Side-chain replacements in a minibinder against an actinomycete limonene-1,2-epoxide hydrolase domain-containing protein

Target sequence: MIIHPGAEPQNDAERAVVGFLDDWGPGGWPHMRDCYDRWMTDDVSWENTGSPATKGKHAAMDFLTTLHDTLDMEYCTAELLNIASRGNTVLTERIDRVHTADGSVAIEIPIMGTFVVEDGKIARYADYNADSPIRERFPRHHH

Starting binder sequence: MSEFLKEYFSGTEYAEKLLAIFKEAMEEKKKAKPNSPKRKFLKEILFKILKVPTEEEGAKEAYEELNKAFKEAKKN

Predicted complex (target, then binder):
Amino acid sequence: MIIHPGAEPQNDAERAVVGFLDDWGPGGWPHMRDCYDRWMTDDVSWENTGSPATKGKHAAMDFLTTLHDTLDMEYCTAELLNIASRGNTVLTERIDRVHTADGSVAIEIPIMGTFVVEDGKIARYADYNADSPIRERFPRHHH
Amino acid sequence: MSEFLKEYFSGTEYAEKLLAIFKEAMEEKKKAKPNSPKRKFLKEILFKILKVPTEEEGAKEAYEELNKAFKEAKKN
């Protein structure tokens, strides 16, 4: 995991989020999948811009398995540019990288992410990312 | 096939069309060489399908964009 100067975690909620992100890799797919089991609450909400949220740890792990199969994702790494918090709510500016089995980066995703931490575990994980390059080729007038 | 995919893409004509593209693009991905430009482009298309809103208007717009992209990917 890469942590930019000034993005070091300053409290327990921020440390839980950084611990989760750091645990993604490079340990391989079984380790990445088990990371969700270790760090998430049983009733976690995982939200991605444009998709319905998954509810519950098993639904989150099922969607993660779909990403594994779809993207050739073996593990992810995070680059943390900024982190801030208010109580148990943690806000992050990141670049996430999806790695294939040979360690190469398949996808690089700039993300603004929001987390809620309960008792050192992730209860809400909400990622927001920019419009896709395909959508930029078709101008959105009158929105 | 994942229960998420079945539930997410059920119920509307264009959502079902997106799932059909997803299945076909997965087959094309399997044929493409690892780390090839074609395989990378197919992974982008597949990832974008997973992030499409499934309301009827959103699904139609996304289908038109992503079907066009998929036909280009097959061509190259």

The target, a limonene-1,2-epoxide hydrolase domain-containing protein from Actinomycetes, presents a helical face running from D62 to L71, followed by the acidic D72. The site also takes in strand residues I107 and I109, a loop around S51, and a loop from N129 to F138. The 76-residue binder has four helices. Helices 1 and 2 meet the target helix, helix 3 reaches across the site, and helix 4 lies by the loop carrying target F138.

All structures and binding outcomes described here are computed, and none is measured. Each variant is made from, and compared with, the best design so far, called the parent.

1. K51H, in helix 3, ranks about the same as the parent and is not kept. The lysine hydrogen-bonds to target N129, whereas histidine only grazes the target from N48 to S51. Binder K48 gains a salt bridge with target D131, and binder E65 a hydrogen bond to the backbone of target I134, which may offset the loss.

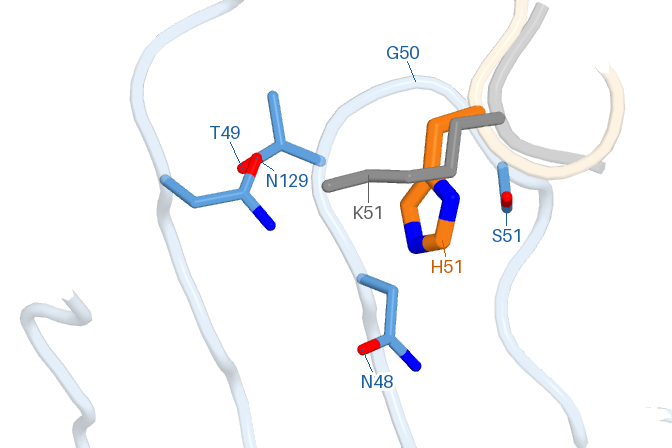
K51H, with the old side chain in gray, the new one in orange, and target N48, T49, G50, S51 and N129 in blue. Dashes in these pictures mark polar contacts in a single prediction; some don't hold up in repeat predictions, and the text doesn't count them.

2. K51Q is predicted to improve binding and gives the new parent. Glutamine also gives up the hydrogen bond, lying lightly against target N129 and T49 to S51. Binder K48 again pairs with target D131, while binder L50 loses its packing on target T70. Since that salt bridge also forms with histidine, the contacts do not explain glutamine's advantage.

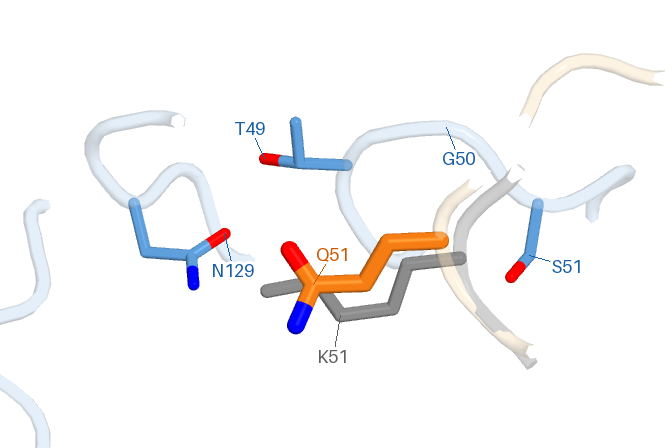
K51Q beside target T49, G50, S51 and N129.

3. R39M, in helix 3, ranks worse and is dropped. Arginine forms a salt bridge with target D72, which neutral methionine scarcely reaches, and binder K29 loses its hydrogen bond to the backbone of target T70. The lost charge pairing probably outweighs the packing gained farther along helix 3.

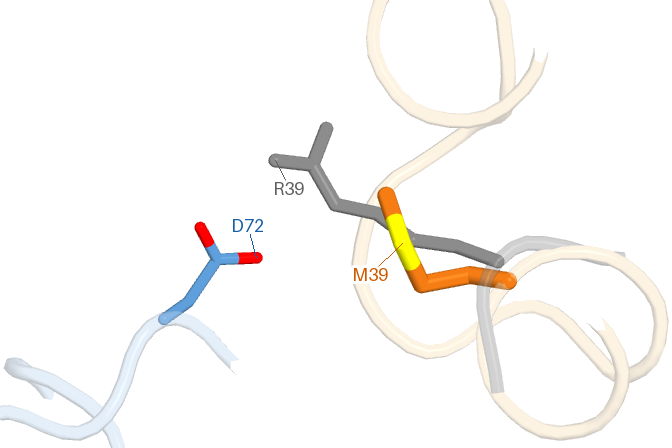
R39M beside target D72.

4. L50H, in helix 3, is predicted to impair binding severely, so leucine stays. It faces the target helix and hydrogen-bonds through its backbone to target S51. The variant cannot be placed reliably on the target, but a polar ring plausibly fits poorly near the hydrophobic target residues F63 and L67.

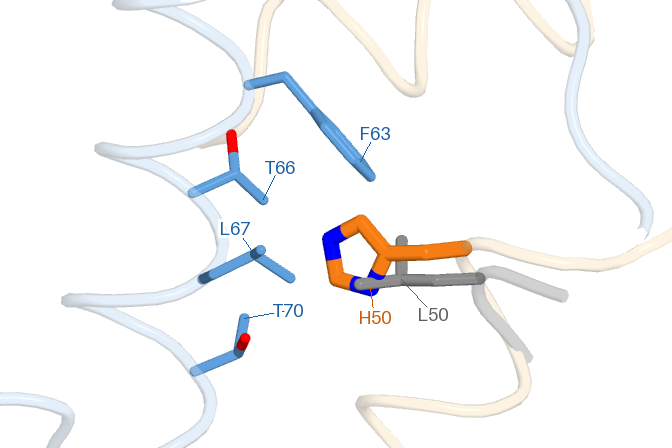
L50H with target F63, T66, L67 and T70.

5. P53Y, in the loop after helix 3, leaves the ranking essentially unchanged and is set aside. Proline just brushes target G50, while tyrosine rests on target T49 and G50 and hydrogen-bonds to the latter's backbone. Added contact does not necessarily make a better design.

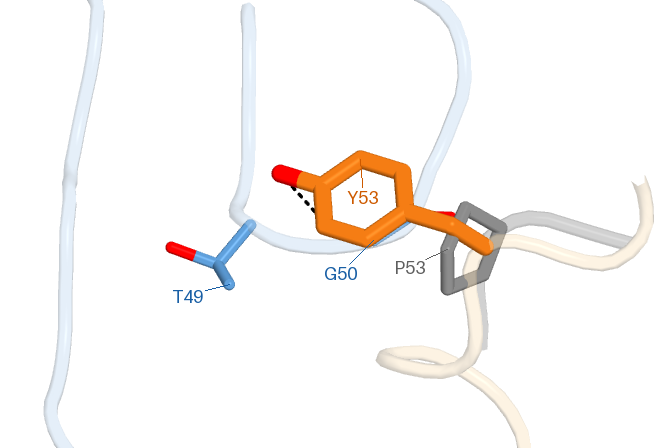
P53Y beside target T49 and G50.

6. E65R and E72K, both in helix 4, together rank level with the parent and are not kept. Position 65 loses its slight contact with target P133 and I134. Position 72 exchanges packing on target F138 for a salt bridge with target E136, but its positive charge now lies near target R140. Attraction and repulsion may cancel.

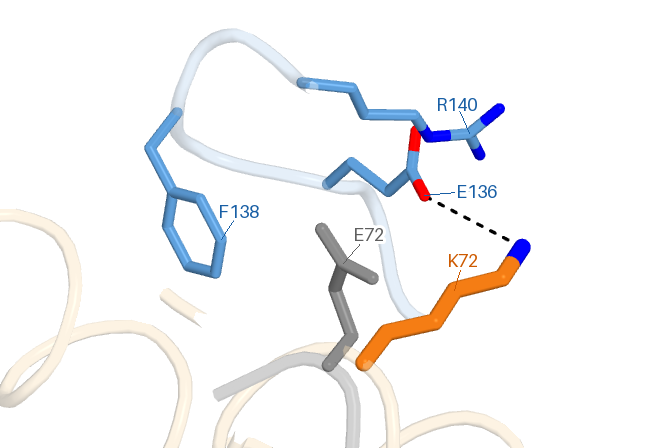
E72K with target E136, F138 and R140.

7. The variant with K29N in helix 2 and N76M at the C-terminus is expected to be a much weaker binder and is discarded. In the parent, K29 pairs with target D72 and hydrogen-bonds to the backbone of target D69 and T70, while N76 rests on target F138. No dependable bound arrangement emerges. Losing the lysine's charge and reach is a likely cause, although the replacements are not tested separately.

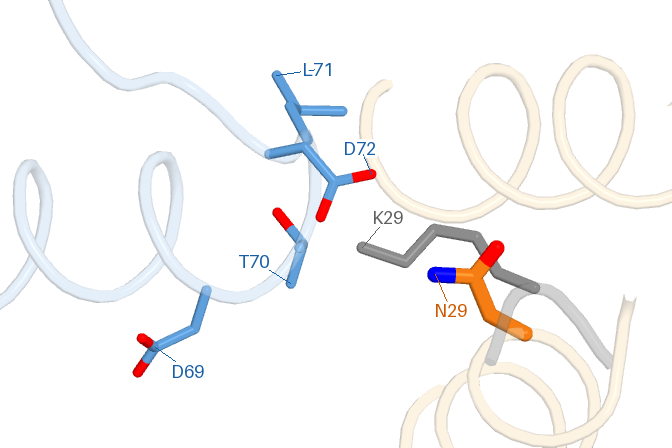
K29N with target D69, T70, L71 and D72.

8. F41Y in helix 3, combined with N76Q, makes no appreciable difference to predicted binding, and the parent stands. Phenylalanine lies against target I134 and R137, and tyrosine retains only the latter contact. Glutamine hardly meets target F138. New contacts from binder Y8 to target G50 and S51 may compensate.

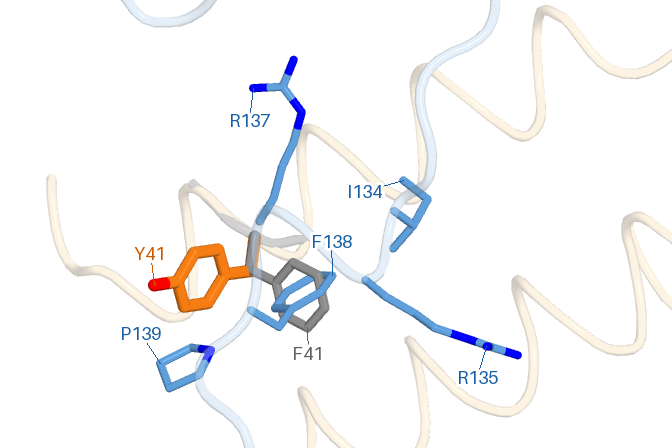
F41Y with target I134, R135, R137, F138 and P139.

9. K48E and L50R, both in helix 3, rank far worse and are rejected. The parent's K48 forms a salt bridge with target D131, hydrogen-bonds to the backbone of target S132 and lies along target I134. The variant has no reliable placement. Glutamate could repel target D131, and arginine could bring charge into a hydrophobic patch, so either may be responsible.

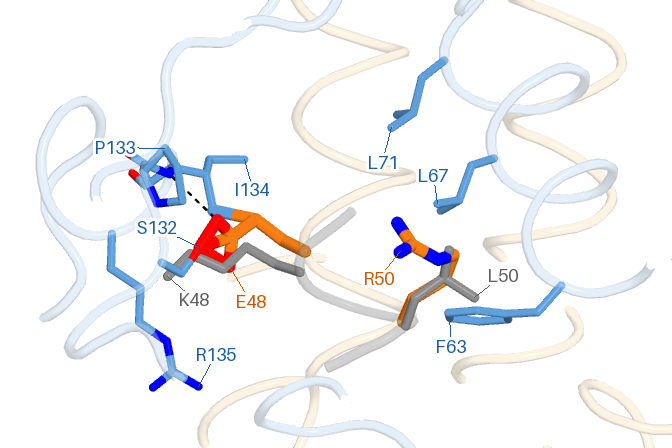
K48E and L50R with target F63, L67, L71 and S132 to R135.

10. With F4L in helix 1 and K29E in helix 2, the binder is predicted to bind far more weakly, and neither is kept. The replacements remove an aromatic ring from target F63 and put a negative charge where lysine paired with target D72. The modelled complex is too uncertain to read. Repulsion is a reasonable suspect, and the effect of F4L alone is unknown.

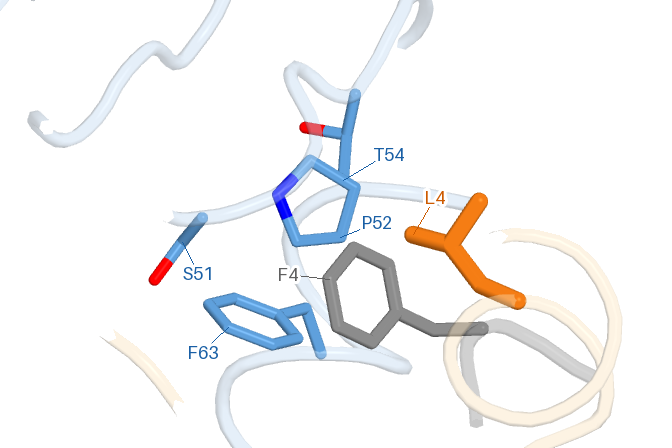
F4L with target S51, P52, T54 and F63.

11. K29H alone ranks far worse, so lysine remains. Again the binder finds no convincing position, but here a single replacement is responsible. Histidine is shorter and mostly uncharged, and probably cannot serve both target D72 and the backbone carbonyls at the end of the target helix. The same reasoning fits asparagine and glutamate at this position.

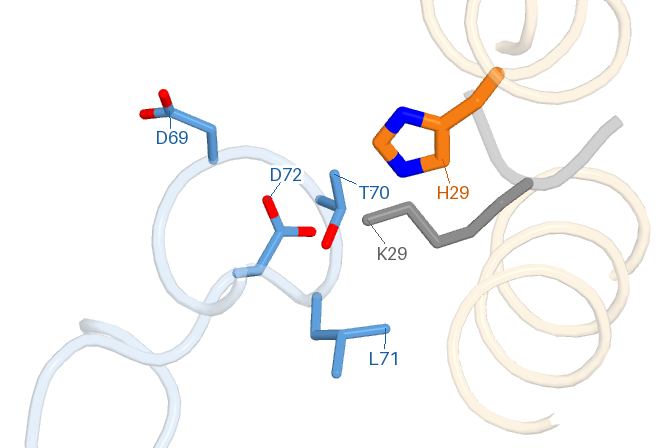
K29H with target D69, T70, L71 and D72.

12. Y8T, in helix 1, ranks alongside the parent and is not adopted. Both side chains rest on target P52, suggesting that this contact needs no aromatic ring. Elsewhere, packing is gained at target L67 and T70 and lost at target T54 and F138.

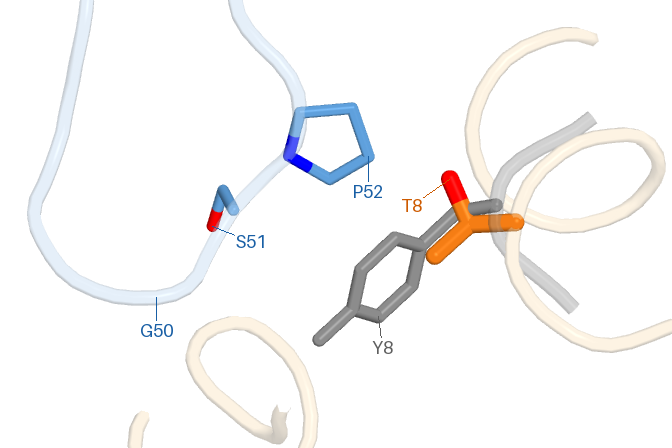
Y8T beside target G50, S51 and P52.

13. F41M is predicted to impair binding and is dropped. Phenylalanine covers target I134 and R137, whereas methionine holds no lasting contact. The binder shifts, losing the salt bridge from its E44 to target R137 and the hydrogen bond from its N35 to target D102. Since tyrosine is tolerated in variant 8, an aromatic ring here seems to help seat the binder.

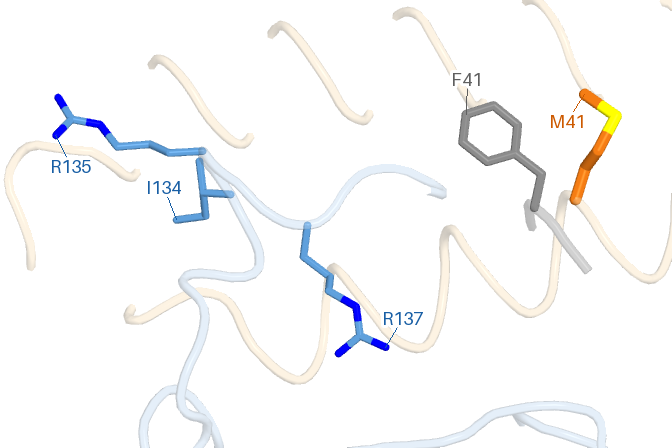
F41M with target I134, R135 and R137.

14. The F22Y variant, altered in helix 2, is predicted to bind more tightly and becomes the parent. Tyrosine preserves the ring's packing against target T70 and adds a hydrogen bond to it, while binder L50 regains contact with the same residue. Threonine offers both a methyl and a hydroxyl group, which probably suits a ring with a polar tip.

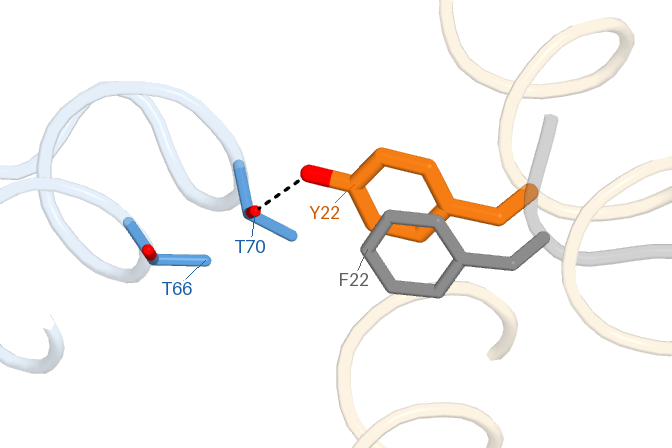
F22Y beside target T66 and T70.

15. F4Y ranks better and is carried forward. The ring still lies on target F63, and the backbone still hydrogen-bonds to target D62. Tyrosine adds packing on target T54 and a hydrogen bond to target S51, which may account for the gain in this parent.

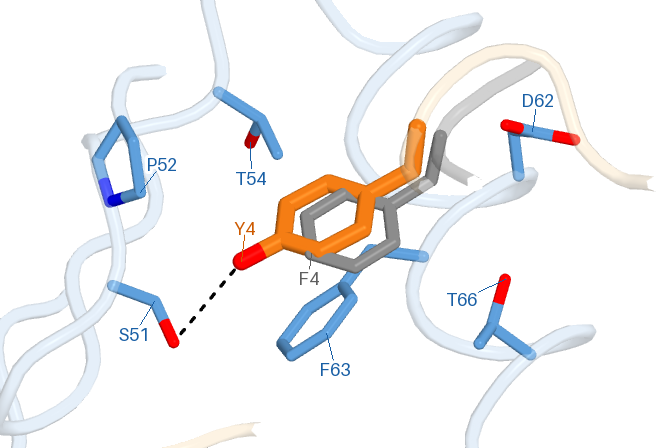
F4Y with target S51, P52, T54, D62, F63 and T66.

16. Y8K in helix 1 and K43Y in helix 3 are together expected to give a stronger binder, and both are kept. Position 8 trades packing on target P52 for a hydrogen bond to the backbone of target G50. At position 43, tyrosine still lies against target L71 and D72, replaces the salt bridge to D72 with a hydrogen bond, and extends to target A106. Binder P37 gains contact with target F138, while binder E3 and Y4 lose their backbone hydrogen bonds to target D62. Neither replacement can be credited alone.

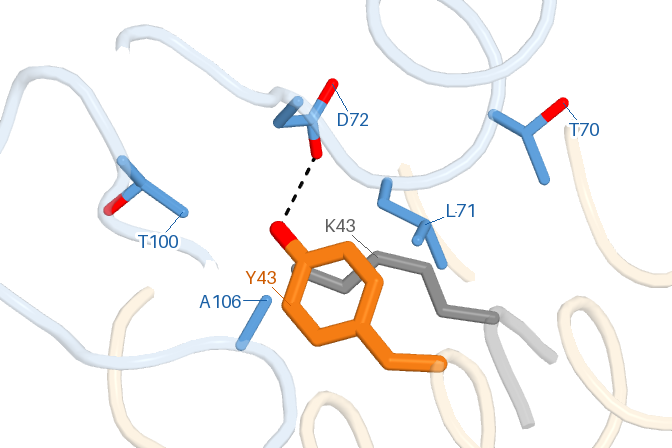
K43Y with target T70, L71, D72, T100 and A106.

17. P37Q, at the start of helix 3, has little effect on the ranking, and proline stays. Either residue rests against target F138, so this position appears tolerant. A new hydrogen bond from binder K8 to target S51 brings no evident advantage.

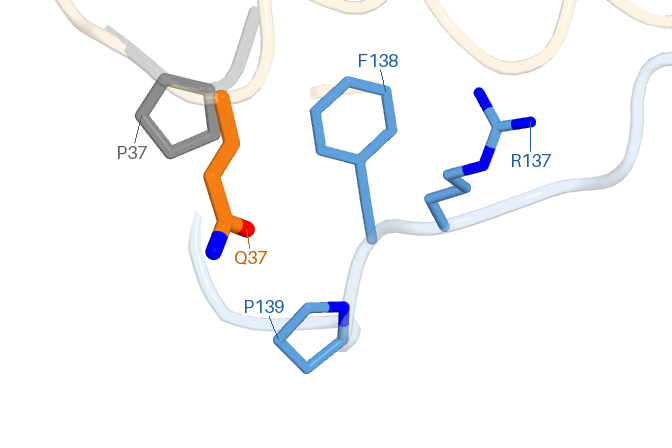
P37Q beside target R137, F138 and P139.

18. Y4F, together with V52A in the loop after helix 3, is predicted to improve binding, and both are kept. The restored phenylalanine loses the hydrogen bond to target S51 but still packs against it and target F63. Binder K8 now bonds to S51, and binder E3 and F4 recover their backbone bonds to target D62. Alanine, like valine, only skims target G50. The hydroxyl at position 4 may be dispensable once K8 is present, but the gain cannot be assigned to either replacement.

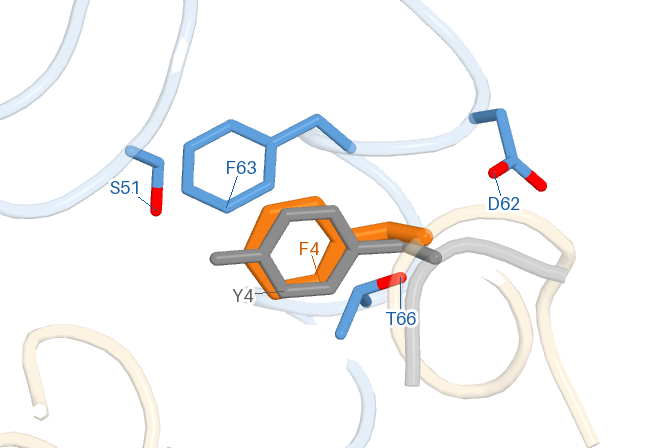
Y4F with target S51, D62, F63 and T66.

Variant 18 is the best design overall. It differs from the start by Y8K, F22Y, K43Y, K51Q and V52A, ranks far better, and has a confidently predicted interface.

Final binder sequence: MSEFLKEKFSGTEYAEKLLAIYKEAMEEKKKAKPNSPKRKFLYEILFKILQAPTEEEGAKEAYEELNKAFKEAKKN

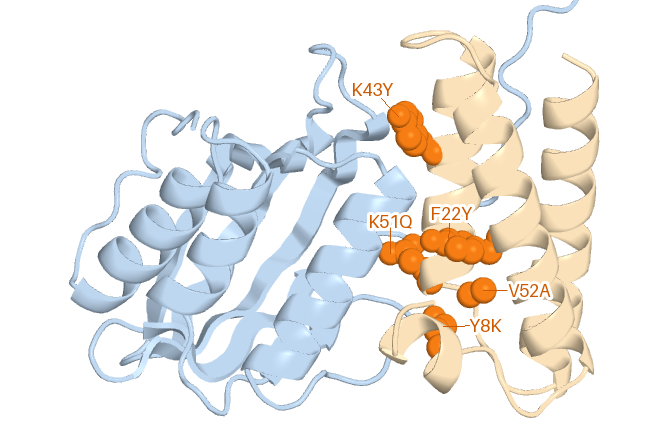
The final complex, with the target in pale blue, the binder in pale orange, and side chains that differ from the start as orange spheres.

The predictions favor a binder that surrounds the end of the target helix. Binder K29 and R39 are best left long and positively charged near target D72, and tyrosine at binder position 22 supplies both packing and a hydrogen bond to target T70. Hydrophobic binder residues M26, L46, F47 and L50 cover target T70, L71, I107 and I109, although only L50 is varied. Along the target loop from N129 to F138, the favored binder has an aromatic ring at 41, glutamine at 51 and, on less direct evidence, lysine at 48. Binder position 4 holds an aromatic ring against target F63, with the choice of phenylalanine or tyrosine possibly depending on its neighbors. Binder K8, Y43 and A52 are supported only in combinations.

The predictions disfavor shortening or neutralizing binder K29, removing the charge at 39, putting a polar side chain at 50, and losing the ring at 41. The replacements tried at binder positions 37, 53, 65 and 72 offer no predicted gain, even where they add contacts.